Interviewer: This site on dihydrofolate reductase from Bacillota mixes greasy leucines, prolines and a phenylalanine with charged side chains and exposed backbone. How does a binder cover the nonpolar parts while satisfying the polar ones?

The target sequence is: MKAIVCVDQNWGIGKNNGLLFHIPSDLEYFKQITLGKTIVMGGNTLLSLPKSKPLPGRTNIVLSDIFTRNDCTVCPDITSLFRTLRNIPSQEIFIVGGAMFYKTMIDFCDYALITKVKKVCEDATVFFPNLDKMTNWELVEEGDLLEENGLYFQYTKYKNNDTKVFHIGDN

The starting minibinder, 68 residues long, is: KVLTFEDFEEFKKMSFEEFLEFLESKGFDLGDEKVDISDLREYFEEIKSSDSDSKKAYYKILKLLYLA

Designer: It begins with helix 4 against target P24, L27 and F30, and helix 3 offering acidic side chains to target K51 and K53. All structures and binding effects here are computed, not measured.

Interviewer: Binder L64, in helix 4, only grazes target P50. Would L64I hurt how the binder sticks?

Designer: No, it's predicted to help a great deal. I64 settles against that proline. Binder Y43 also reaches it, binder D36 gains a salt bridge to target K53, and binder K60 hydrogen-bonds to the target's S48 backbone, though binder L62 eases off target P24. Isoleucine branches closer to the backbone, which may seat this target loop better. This mutant becomes the current lead.

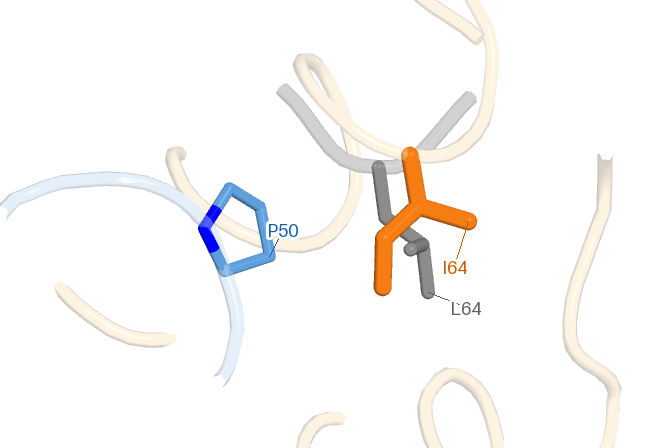
L64I beside target P50, with the old side chain gray, the new one orange and the target blue. The close-ups each come from a single predicted structure, whose polar contacts are dashed; the description keeps to bonds found in a majority of the models.

Interviewer: Binder K34, in a loop, rests on target P56. Does the K34N mutant lose affinity?

Designer: No, predicted affinity is preserved. Asparagine meets the same proline, so that contact apparently needs neither lysine's length nor its charge. The current lead keeps K34.

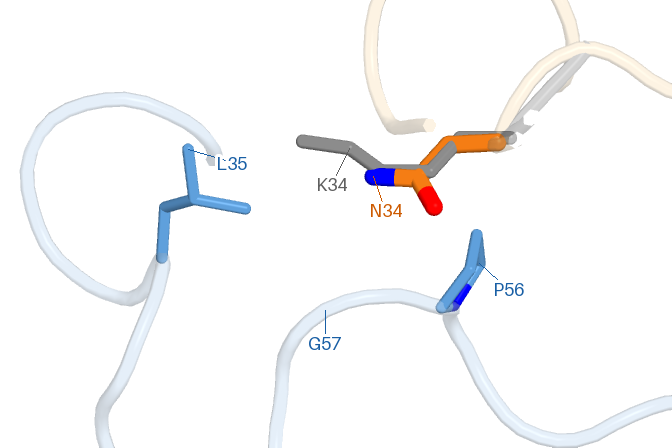
K34N with target L35, P56 and G57.

Interviewer: Binder L62, in helix 4, skims target H22, P24 and L27. Does L62M make the association less stable?

Designer: Yes, the modelled association is less stable. Methionine presses against all three, but binder A68 loses its contact with target P56 and its backbone hydrogen bond to target R58. The longer side chain may shift the helix at its tip's expense. L62 stays.

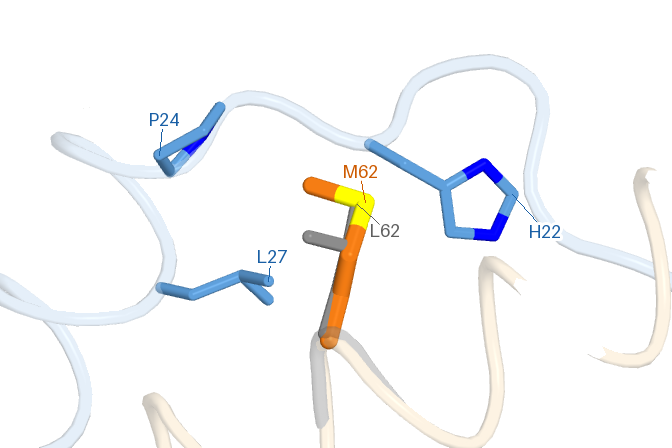
L62M with target H22, P24 and L27.

Interviewer: Binder Y66, in helix 4, lies against target P24 and L27. What's your verdict on Y66W: help, hindrance or neither?

Designer: A major hindrance, by prediction. The mutant can't be placed reliably on the target, so there are no new contacts to read. Tryptophan's double ring may be too bulky here.

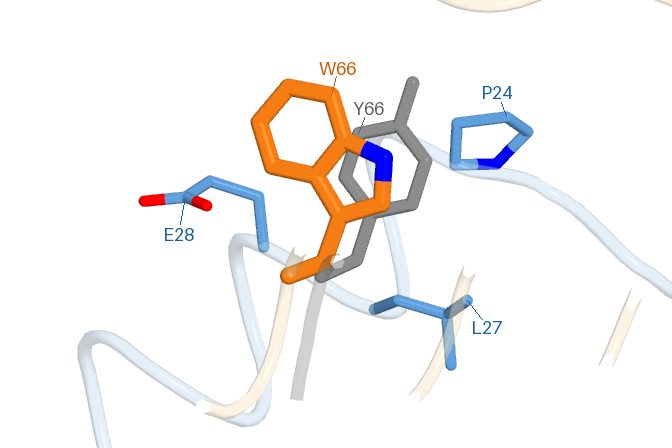
Y66W with target P24, L27 and E28.

Interviewer: Take that same tyrosine on target P24 and L27, and determine whether binding rises after Y66F.

Designer: No, computed binding falls. Phenylalanine keeps both contacts, but binder V2 comes away from target P24 and E148. The hydroxyl seems to matter, although it shows no hydrogen bond to the target, so the contacts don't explain why. Y66 stays.

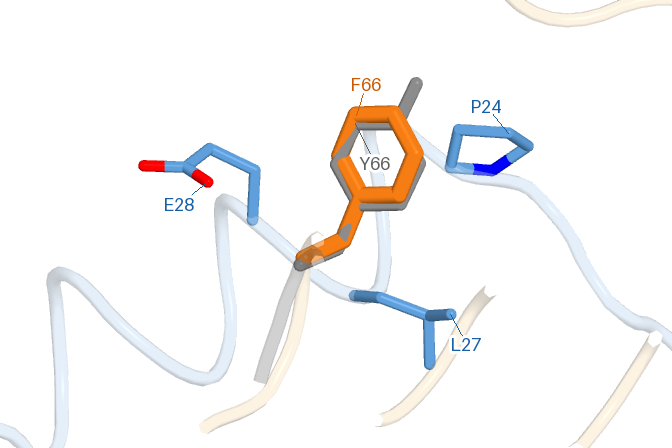
Y66F with target P24, L27 and E28.

Interviewer: Binder K60, in helix 4, hydrogen-bonds to the target's S48 backbone and touches its P50. Would K60Q hurt binding?

Designer: No, it's expected to help, actually. Glutamine keeps both interactions, and binder K63 now bonds to the S48 backbone too. Removing a positive charge one helical turn away may let that lysine approach. This mutant, carrying L64I and K60Q, becomes the current lead.

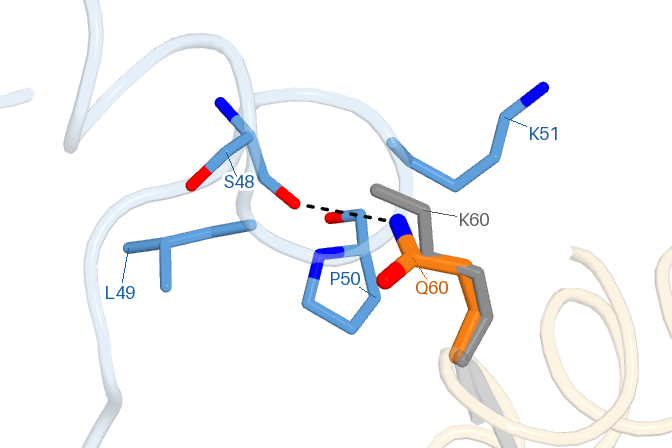
K60Q with target S48, L49, P50 and K51.

Interviewer: Besides that backbone bond, binder K63 leans on target P50. Does the K63I mutant lose affinity?

Designer: Yes, predicted affinity drops sharply. Isoleucine keeps the proline contact, but its side chain cannot hydrogen-bond. Binder Y59 and L67 pick up target L19 and K31 respectively, while binder V2 loses target P24 and binder A68 loses target P56 and R58. The lysine's bond probably helps align the helix, and K63 stays.

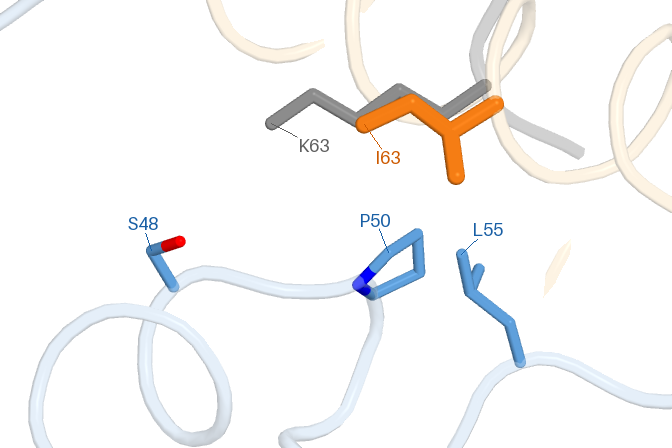
K63I with target S48, P50 and L55.

Interviewer: In the current lead, binder K34 touches both L35 and P56 on the target. Does K34N make this association less stable?

Designer: No, modelled stability is about the same. Asparagine keeps the proline and gives up the leucine, suggesting that the extra contact is worth little. The edit isn't carried forward.

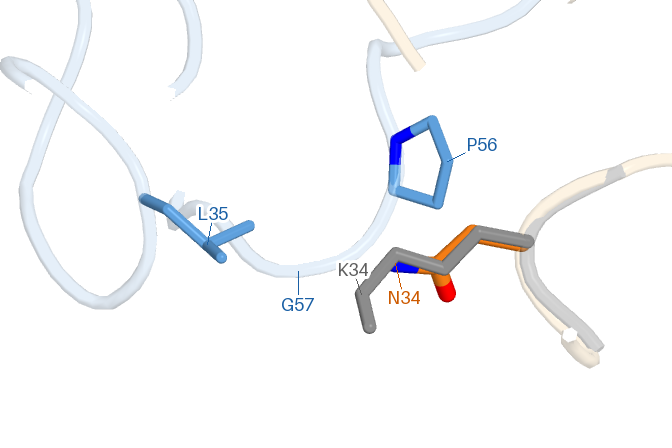
K34N near target L35, P56 and G57.

Interviewer: Binder E42, in helix 3, forms a salt bridge with target K51. Is E42D a help, a hindrance or neither?

Designer: Neither, really, in the prediction. The shorter aspartate keeps the bridge and also nestles against that lysine. Either acid seems able to reach its flexible partner. The current lead is unchanged.

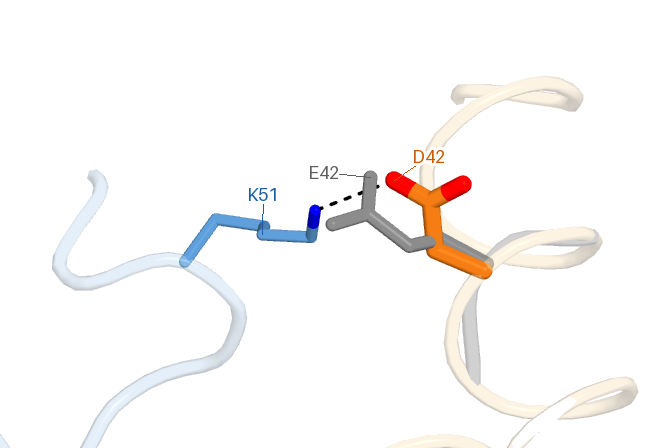
E42D with target K51.

Interviewer: Binder K13, in helix 1, has no lasting contact with the target. Does binding rise after K13T?

Designer: No, predicted binding stays flat. Threonine finds no regular partner either, presumably because this position lies away from the interface. K13 stays.

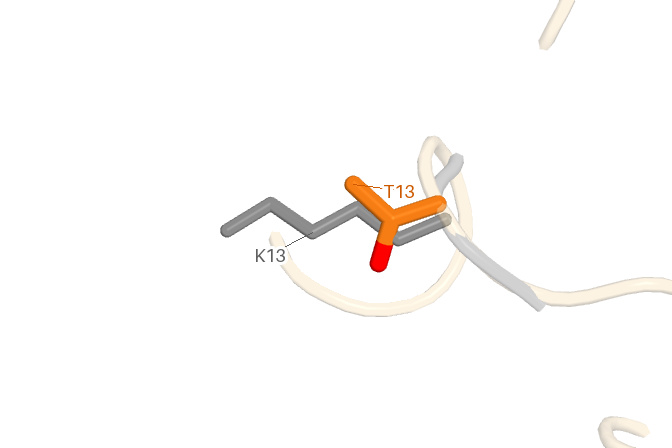
K13T, with no target residue near enough to draw.

Interviewer: Back to binder Y66, whose ring covers target P24 and L27. Would Y66R hurt how the binder sticks?

Designer: Yes, it's predicted to hurt badly, and no dependable bound arrangement emerges. A flexible, charged arginine is probably a poor substitute for an aromatic ring on these nonpolar side chains.

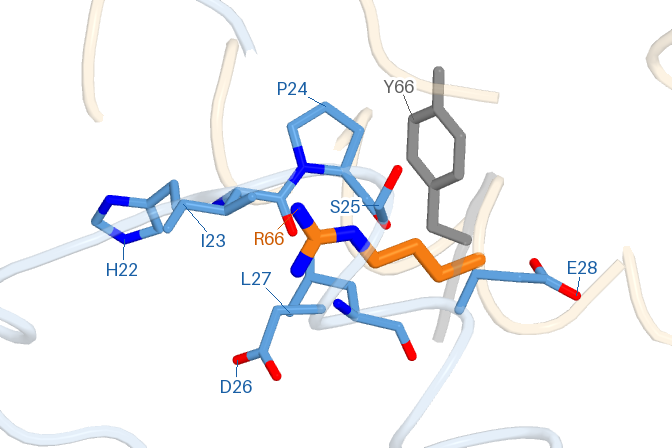
Y66R laid onto the current lead's pose, near target residues including P24, L27 and E28.

Interviewer: Binder L67, in helix 4, sits against target F30 and L55, with a backbone hydrogen bond to target R58. Does the L67N mutant lose affinity?

Designer: Yes, a large loss is predicted, and the binder's placement becomes uncertain. Asparagine is near leucine's size, but its amide would likely shed water without finding partners on this greasy patch.

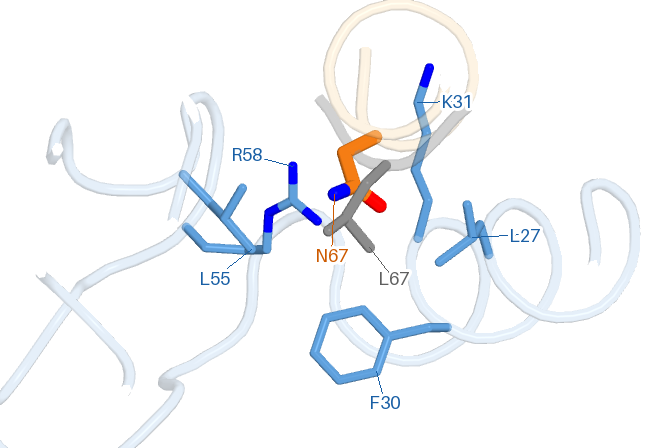
L67N laid onto the current lead's pose, with target L27, F30, K31, L55 and R58.

Interviewer: Y66H puts a different ring where the binder's tyrosine meets target P24 and L27. Does it make the association less stable?

Designer: Yes, far less stable in the prediction, with no trustworthy pose to inspect. Histidine's ring is smaller and more polar, so aromatic character alone appears insufficient.

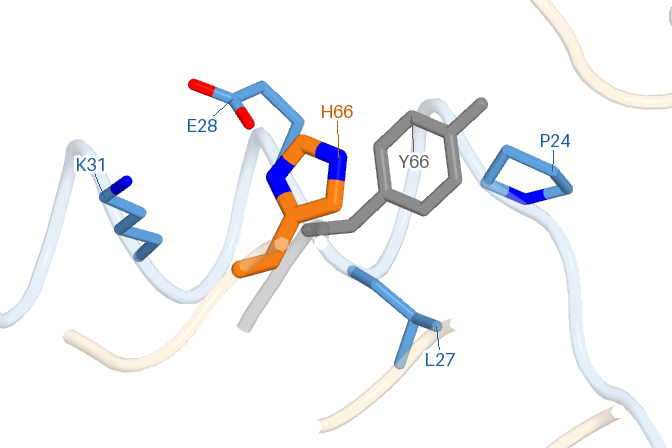
Y66H laid onto the current lead's pose, with target P24, L27, E28 and K31.

Interviewer: Binder K63 still bonds to the target's S48 backbone and touches its P50. What's your verdict on K63F?

Designer: A predicted hindrance. Phenylalanine spreads over target L19, L27, L49 and P50, and binder F5 and Y58 engage target H22. Yet the S48 bond goes, and binder A68 again loses target P56 and R58. The added packing may compensate in part, which would explain a milder setback than with isoleucine. K63 stays.

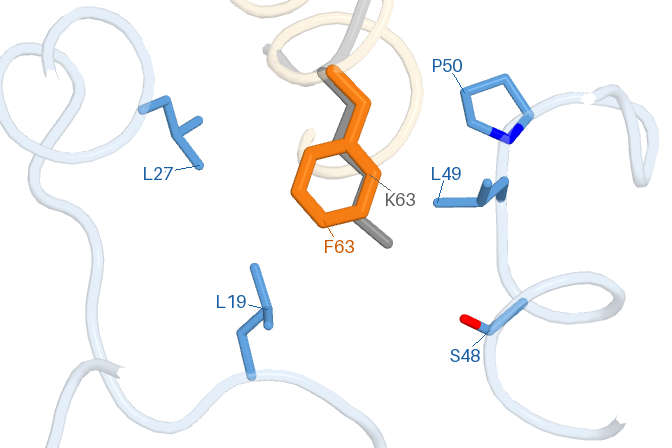
K63F with target L19, L27, S48, L49 and P50.

Interviewer: Consider binder L67 again, against target F30 and L55 and backbone-bonded to target R58. Determine whether binding rises after L67E.

Designer: No, computed binding falls steeply, leaving no convincing bound structure. Glutamate could in principle pair with that arginine, but burying a charge against nonpolar residues probably costs more than pairing would return.

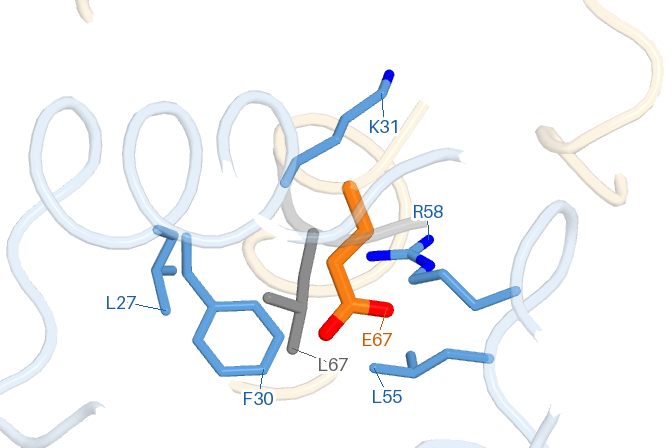
L67E laid onto the current lead's pose, with target L27, F30, K31, L55 and R58.

Interviewer: Binder T4, in the opening loop, just brushes target N149. Would T4H hurt binding?

Designer: Yes, it's predicted to hurt. Histidine gains a hydrogen bond to that asparagine, but binder V2 slips off target P24. Accommodating the ring may displace the loop, and a hydrogen bond competing with water often earns little. T4 stays.

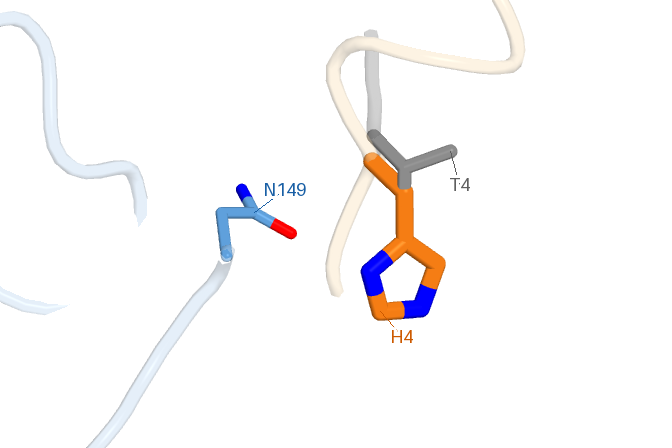
T4H with target N149.

Interviewer: Which design comes out best overall?

Designer: The one carrying L64I and K60Q. It is predicted to bind far better than the start, with a confidently modelled interface.

Its sequence is: KVLTFEDFEEFKKMSFEEFLEFLESKGFDLGDEKVDISDLREYFEEIKSSDSDSKKAYYQILKILYLA

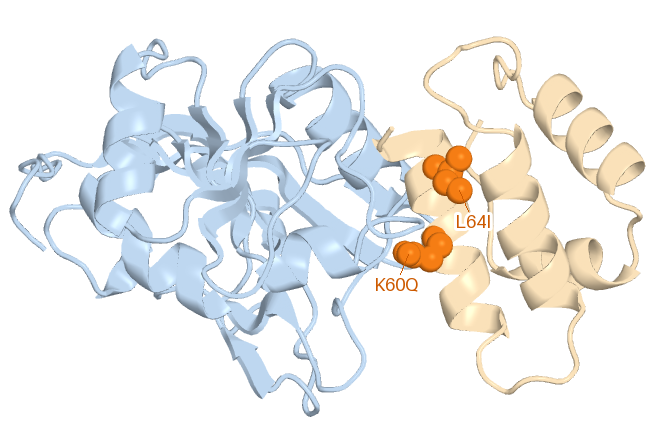
The whole final complex, target pale blue and binder pale orange, with the L64I and K60Q side chains as orange spheres.

Interviewer: So what does this target want from a binder?

Designer: The predictions favor closely fitted packing along binder helix 4: isoleucine at 64 on target P50, tyrosine at 66 on target P24 and L27, and leucine at 67 on target F30 and L55. Beside these they favor hydrogen-bond donors, binder Q60 and K63, facing the target's S48 backbone.

Around that core, binder D36 and D39 pair with target K53, and either acid at binder 42 serves target K51. Binder positions 13 and 34 tolerate the replacements tried.

The predictions disfavor asparagine or glutamate at binder 67, nonpolar replacements at 63, and every alternative tried at 66, even phenylalanine. They also disfavor gaining a local contact while loosening the binder's ends, where V2 meets target P24 and A68 meets target P56 and R58. Weigh each new contact against what the rest of the interface gives up.